# An antibody Fv against a Gamasina thioredoxin domain-containing protein

The target is a thioredoxin domain-containing protein from Gamasina, possibly one domain of it: MPMFRTCFFSAISAFRRSVNAPTPLNSYRNVSVTAWRADMFTIQDENDFKEKVLKSDKPVVVNFKATWCGPCKLLTPRLEKIMDSRNSSMHFAKVDIDDNAELAMEFSIDAVPAILTFKGGKLVDKVIGSKDDDQLIALVDKLK

The starting Fv, numbered sequentially along each chain: VH: EVQLQESGAELMKPGASVKISCKATGYTVTDEFMEWIKQRPGHSLEWIGEIYPELGLIYYNEKVKGKVTFTADASSNTAYMQLSSLTSEDSAVYYCARGGTGYDYWGQGTTLTVSS VL: DIELTQSPATLSVTPGDSVSLSCRASQSVSDSLHWYQQKSHESPRLLIKYVSQSLSGIPSRFSGSGSGTDFTLSINSVETEDFGVYFCQQSRSTPQTFGGGTKLDIK

A model of the two together, with the target as the first chain:
């Protein structure tokens, strides 16, 4: 039987060393996300996660992902669209596990994509793997 | 309405320890970050650290490591800061504040005076 | 530690004037910059969080702008009640730090 295509913790540690990319592309400048970046953002480090997720006065949906993760490339845009219609009541945070291996370990993320939901700084739900839109909407609307 | 009530002014001798209390009303102190801030007369504010009791998270400014201990008591809805081995440099007003990225509610301040 | 440098140290104005207070960070704090007012013998009061987010109960004459390393608190049409010291604070890096303050004196 073929193995699941998942990133286990041992692979996370190896990938942390190999993915110190020097300079990101300017692709963020071509997407006009600056107008509502307070409600949709990428986590830069553990302190950024504490500030933007744990200290948030609104519920936060957190998408753990990686650039090498094919299913993540399909899930993240769909989740962004769902979250965009809810941007006044909750936040969407993205975590690249290669840039944030310590966060992935802290929350026991052993496979991507993963979605964690937080309310009042507390973890509410943790789901692993791809989900359809109805499942994503149900997950997000539970935070209401 | 959220309110933070600190313990009264303290006059202490060098080498002693003191425990400053911060009683919360209008919210549950264990469910949020509590910040502790020092202000010497005529000086800026200095962040001492923070505690989130329910999550077991405690962060100290490295400059006060070993001098300060944060605790909280859920039954009294009160946070505490203990300062040990007091010196005259510990003389200041100490604030508690409800955490978050902006500190929206502050205690009235506790004046600590350390003299020989 | 991220150092926040506030200027000017003291600013004397006539009520009705508009003023800008500067806060400059020694390295980027992104948008994690907040502003407080402290009147004599009082606790600090949060005015603005995350550079420009207003708060309930804060007069609309207070506004914030900037990003990265350069930040401004603006007060349109200063009132006599605005007298006091203004602090910026960054929460991007541990330890969190405050600026040295700008004292606003009313002429």
């Amino acid at each position: 039987m073929p193995m699941f295509r998942t990133c286990f913790f041992s692979a996370i540690s190896a990938f942390r060393r190999s993915v110190n990319a020097p300079t990101p592309l300017n692709s963020y400048r071509n997407v006009s996300v600056t107008a509502w970046r307070a409600d949709m953002f990428t986590i830069q480090d553990e302190n950024d996660f504490k500030e933007k997720v744990l200290k948030s006065d609104k519920p936060v949906v957190v998408n753990f992902k990686a650039t090498w993760c094919g299913p993540c490339k399909l899930l993240t845009p769909r989740l962004e669209k769902i979250m965009d219609s809810r941007n006044s009541s909750m936040h969407f945070a993205k975590v690249d596990i290669d840039d944030n291996a310590e966060l992935a370990m802290e929350f026991s993320i052993d496979a991507v994509p993963a979605i964690l939901t937080f309310k009042g700084g507390k973890l509410v739900d943790k789901v692993i793997g791809s989900k359809d839109d109805d499942q994503l909407i149900a997950l997000v609307d539970k935070l209401k | 309405e959220v309110q933070l009530q600190e313990s009264g002014a303290e006059l202490m001798k060098p080498g002693a320890s003191v425990k400053i209390s911060c009683k919360a009303t209008g919210y549950t102190v264990t469910d949020e970050f509590m910040e502790w801030i020092k202000q010497r007369p005529g000086h800026s504010l200095e962040w001492i650290g923070e505690i989130y009791p329910e999550l077991g998270l405690i962060y100290y400014n490295e400059k006060v490591k070993g001098k300060v201990t944060f605790t909280a008591d859920a039954s009294s809805n009160t946070a505490y800061m203990q300062l040990s081995s007091l010196t005259s440099e510990d003389s200041a007003v100490y604030y508690c504040a409800r955490g978050g990225t902006g500190y929206d509610y502050w205690g009235q301040g506790t004046t600590l005076t350390v003299s020989s | 530690d991220i150092e926040l440098t506030q200027s000017p140290a003291t600013l004397s104005v006539t009520p009705g004037d508009s003023v800008s207070l500067s806060c400059r960070a020694s390295q980027s704090v992104s948008d994690s910059l907040h502003w407080y007012q402290q009147k004599s013998h009082e606790s600090p009061r949060l005015l603005i969080k995350y550079v420009s987010q207003s708060l309930s109960g804060i007069p609309s004459r207070f506004s914030g702008s900037g990003s990265g390393t350069d930040f401004t608190l603006s007060i349109n049409s200063v009132e006599t009640e605005d007298f006091g010291v203004y602090f910026c604070q960054q929460s991007r890096s541990t330890p969190q730090t405050f600026g040295g303050g700008t004292k606003l004196d009313i002429k």

Every structure, gain, loss or lack of change described here is a computed estimate, not a measurement.

## VH and the target's helical face

What follows from alanine in place of VH Glu50 and valine in place of VH Thr101? Glu50 forms salt bridges with target Lys50 and Lys55, while Thr101 grazes target Glu51 and Lys55.

The predicted effect is strongly negative, with no reliable binding pose. Losing a carboxylate shared by two lysines is a plausible cause, though valine may contribute.

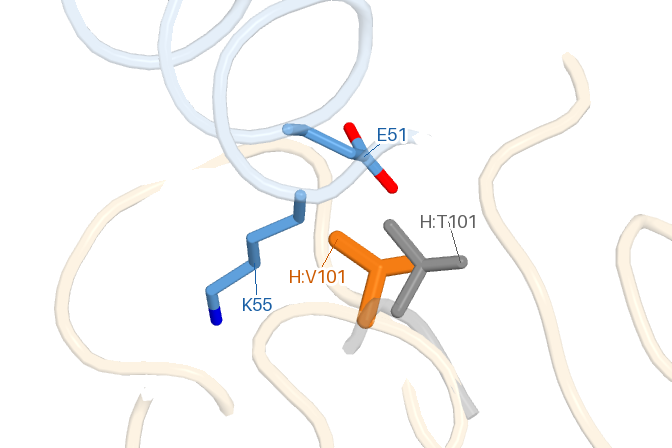
Valine (orange) replaces VH Thr101 (gray) near target Glu51 and Lys55 (blue), with the candidate overlaid on the parent's pose. In every panel, a dashed line is a polar contact in that particular model; some don't hold up in repeat predictions, and the text doesn't count them.

How does arginine fare in place of VH Leu57, a CDR-H2 residue that only brushes target Leu54?

Predicted binding is much weaker, and the model cannot place the Fv with confidence. Leucine's faint contact does not explain so large a drop in this parent.

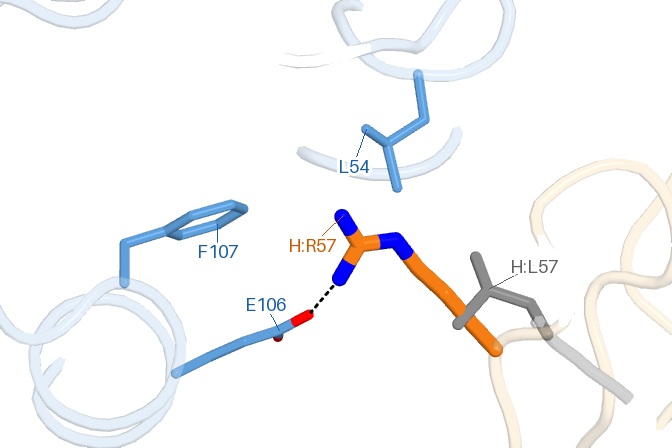
Arginine replaces VH Leu57, with target Leu54, Glu106 and Phe107.

## Around target Asn47, Glu51 and Lys52

What happens with alanine in place of VL Ser32 and asparagine in place of VL Ser93? Ser32 hydrogen-bonds to target Glu51, and Ser93 lightly touches target Asn47.

The pair is predicted to be highly deleterious, leaving the pose uncertain. Alanine has no hydroxyl to offer Glu51, which may account for part of the loss.

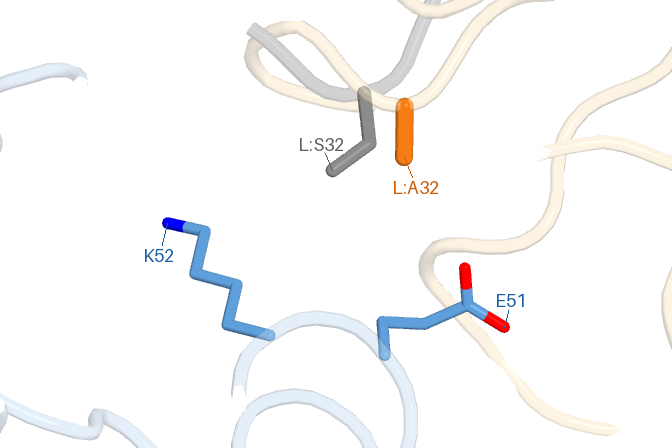
Alanine replaces VL Ser32 beside target Glu51 and Lys52.

What about tyrosine in place of VH Asp31 and histidine in place of VL Ser32? The aspartate pairs with target Lys122, and the serine bonds to target Glu51.

This candidate is predicted to weaken binding greatly, and no dependable pose emerges. Either ring could crowd a site that held a short polar group.

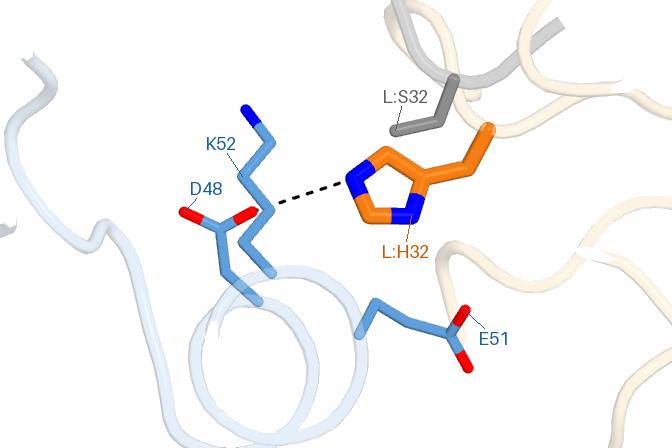
Histidine replaces VL Ser32 near target Asp48, Glu51 and Lys52.

What does asparagine do in place of VL Arg92? This CDR-L3 arginine hydrogen-bonds to target Gln44, forms a salt bridge with target Asp45 and uses its backbone to bond to target Asn47.

The substitution is predicted to diminish binding sharply, with no convincing pose. Asparagine can hydrogen-bond, but probably lacks the reach and charge that this acidic loop favors.

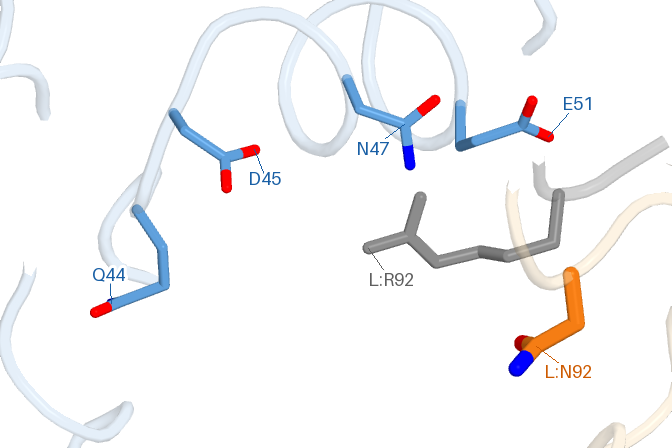
Asparagine replaces VL Arg92, with target Gln44, Asp45, Asn47 and Glu51.

How do valine in place of VH Leu55 and phenylalanine in place of VL Tyr50 compare with the parent? Leu55 skims target Gly121. Tyr50 rests against target Glu51 and Lys52 and hydrogen-bonds to the glutamate.

Predicted binding is far weaker, and the pose is unresolved. Phenylalanine keeps the ring but not the hydrogen-bonding hydroxyl, a possible cause that cannot be separated from the valine.

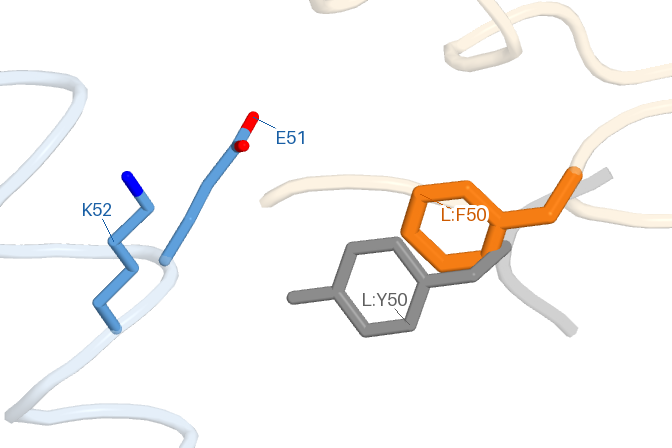
Phenylalanine replaces VL Tyr50 beside target Glu51 and Lys52.

What comes of isoleucine in place of VH Thr101 and proline in place of VL Asp31? Thr101 makes glancing contact with target Glu51 and Lys55, and Asp31 forms a salt bridge with target Lys52.

The combination is predicted to be strongly deleterious and gives no trustworthy pose. Proline removes the charge and may distort CDR-L1, so isoleucine's own effect remains unknown.

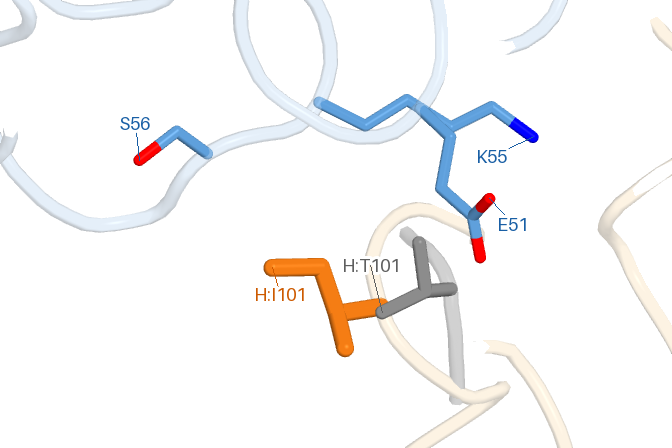
Isoleucine replaces VH Thr101 near target Glu51, Lys55 and Ser56, overlaid on the parent's pose.

What is the effect of glutamine in place of VH Glu50 and valine in place of VL Ser32? The glutamate bridges target Lys50 and Lys55, and the serine bonds to target Glu51.

The predicted effect is large and negative, again without a reliable pose. Glutamine preserves shape but not charge, and valine's side chain cannot hydrogen-bond. Either loss could be responsible.

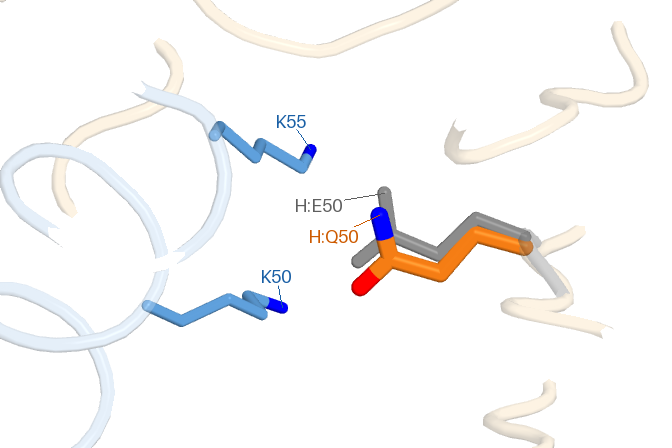
Glutamine replaces VH Glu50 near target Lys50 and Lys55, overlaid on the parent's pose.

How does asparagine in place of VL Ser93, which grazes target Asn47, behave alone?

It is predicted to weaken binding. Asparagine keeps the same light contact, leaving the decline unexplained. The earlier pairing with VL Ala32 fared much worse, suggesting that the alanine added a cost. The starting design is still the parent.

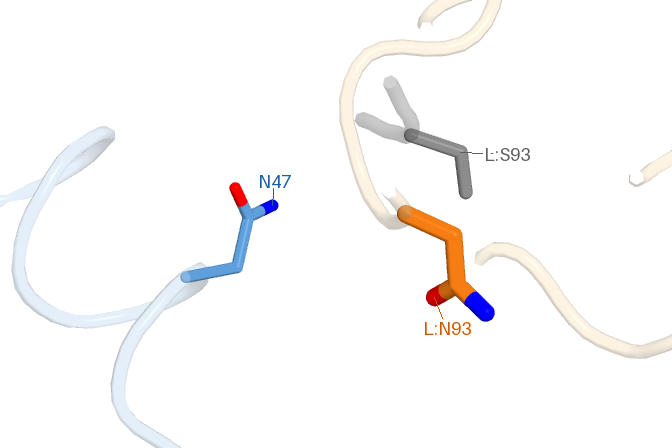
Asparagine replaces VL Ser93 next to target Asn47.

## CDR-H3 and the flanking loops

What results from tryptophan in place of VH Thr101 and glutamine in place of VL Thr94? Thr101 just reaches target Glu51 and Lys55, while Thr94 hydrogen-bonds to target Asn47.

The pair is predicted to boost binding greatly and becomes the parent. Trp101 lies against target Phe41, Lys52, Lys55, Ser56 and His91, and hydrogen-bonds to the backbone of target Glu51 and Lys52. Gln94 keeps the Asn47 bond, while VL Lys49 loses its salt bridge with target Asp57. The indole seems to fill a space between helix and strands, offering both a broad surface and an NH donor. It is the likelier source of the gain, although neither substitution is tested alone.

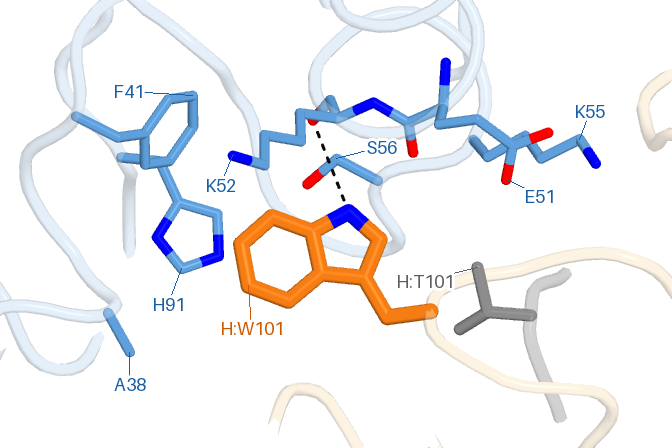
Tryptophan replaces VH Thr101 among target Ala38, Phe41, Glu51, Lys52, Lys55, Ser56 and His91.

How does this parent respond to serine in place of VH Asp31 and arginine in place of VH Leu57? Asp31 pairs with target Lys122, and Leu57 brushes target Leu54.

Predicted binding is stronger, and both substitutions are carried forward. Ser31 gives up the salt bridge and only skims target Gly120 and Lys122. Arg57 leans on target Leu54 and forms a salt bridge with target Glu106, while VH Phe33 also gains contact with Leu54. Since arginine alone fared poorly earlier, its value appears to depend on context, perhaps on Ser31 or a pose steadied by Trp101.

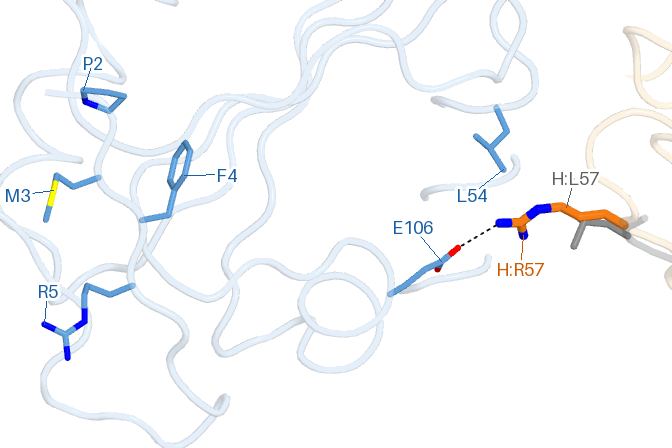
Arginine replaces VH Leu57, with target Pro2, Met3, Phe4, Arg5, Leu54 and Glu106.

What happens with tyrosine in place of VL Ser30 and threonine in place of VL Ser93? In this parent, Ser30 hydrogen-bonds to target Gln44, and Ser93 lightly touches target Asn47.

The candidate is predicted to diminish binding substantially and is set aside. The pose shifts: Tyr30 settles against target Lys142, Thr93 has no lasting target contact, and VL Arg92 no longer rests on Gln44. The larger side chains may not fit the original arrangement at this edge.

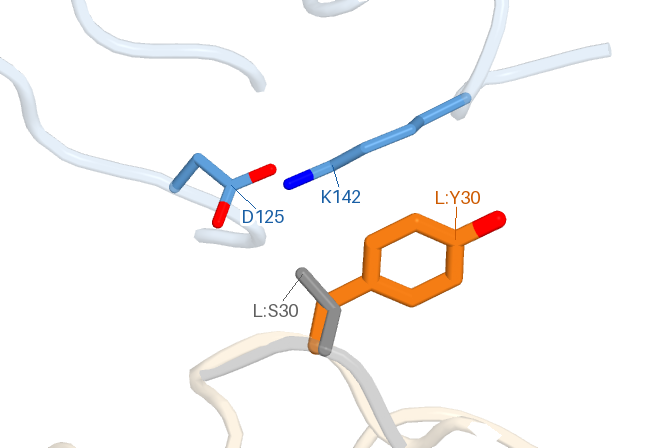
Tyrosine replaces VL Ser30 near target Asp125 and Lys142, with the parent overlaid on the new pose.

## CDR-H1 and CDR-H2

What does phenylalanine do in place of VH Tyr59, which lies against target Lys50?

The predicted effect is strongly negative, and the pose becomes uncertain. Only a hydroxyl is removed, so that group seems to matter, although the packing contact does not reveal why.

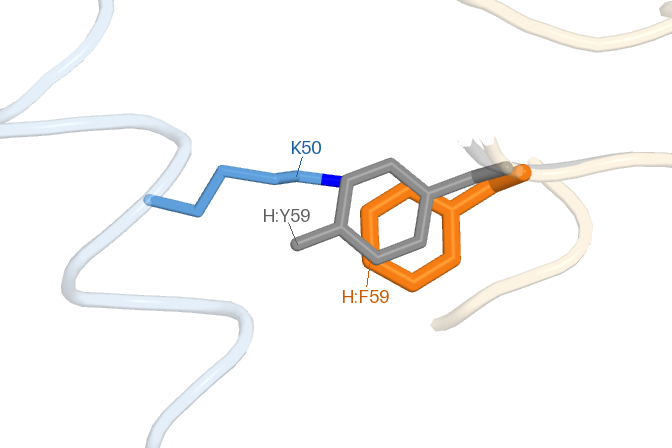
Phenylalanine replaces VH Tyr59 beside target Lys50, overlaid on the parent's pose.

What follows from glutamine in place of VH Glu32, which has no steady contact with the target?

The substitution is predicted to be beneficial and joins the parent. Glutamine makes no steady contact either, and VH Phe33 loses its packing against target Leu54. The contacts do not explain the gain, which might reflect altered charge balance or loop shape.

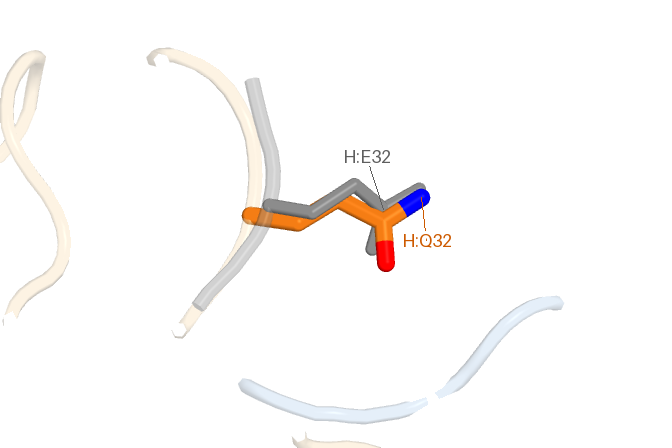
Glutamine replaces VH Glu32, with no target residue close enough to draw.

How does serine fare in place of VH Glu35, a salt-bridge partner of target Lys55?

Predicted binding is much weaker, with no credible pose, so the parent stands. Serine is short and neutral, and probably leaves the lysine's charge poorly compensated.

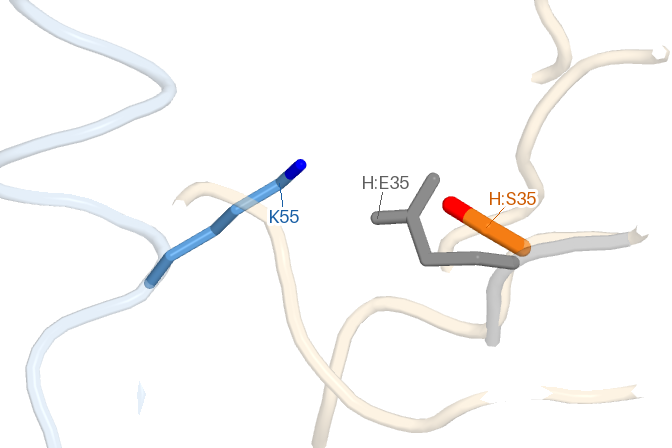
Serine replaces VH Glu35 near target Lys55, overlaid on the parent's pose.

## What the target asks of a binder

The best design carries VH Ser31, Gln32, Arg57 and Trp101, plus VL Gln94. Its modelled interface is confident, and its predicted binding is far stronger than at the start.

Its sequence is: VH: EVQLQESGAELMKPGASVKISCKATGYTVTSQFMEWIKQRPGHSLEWIGEIYPELGRIYYNEKVKGKVTFTADASSNTAYMQLSSLTSEDSAVYYCARGGWGYDYWGQGTTLTVSS VL: DIELTQSPATLSVTPGDSVSLSCRASQSVSDSLHWYQQKSHESPRLLIKYVSQSLSGIPSRFSGSGSGTDFTLSINSVETEDFGVYFCQQSRSQPQTFGGGTKLDIK

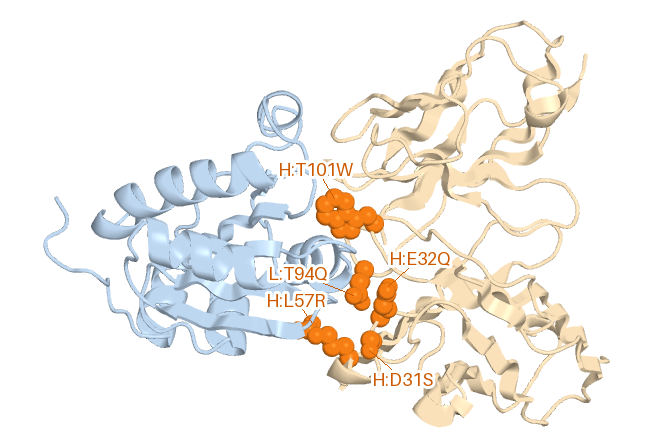
The final complex, with the target pale blue, the binder pale orange and side chains that differ from the start as orange spheres.

The predictions favor acids facing the target's lysines: VH Glu35 for Lys55, VH Glu50 for Lys50 and Lys55, VH Glu54 for Lys122, and VL Asp31 for Lys52. Of these, only Glu35 is tested alone, and Glu50 also sits close to the like-charged target Glu51. Long basic side chains suit the target's acids, with VL Arg92 meeting Asp45 and, in the later parents, VH Arg57 meeting Glu106.

For packing, the predictions favor tryptophan at VH 101, tyrosine at VH 59, and the rings of VH Phe33 and VL Tyr50 against the helical lysines. Polar groups complete the modelled interface: VL Ser30 bonds to target Gln44, VL Gln94 to target Asn47, VL Gln96 to target Glu51, and VH Tyr52 to the backbone of target Gly120.

The predictions argue against neutralizing VH Glu35 or VL Arg92, removing the hydroxyl of VH Tyr59, or enlarging VL Ser93. Replacing VH Glu50 or VL Ser30, Asp31, Ser32 or Tyr50 also looks risky, though that evidence comes only from paired substitutions.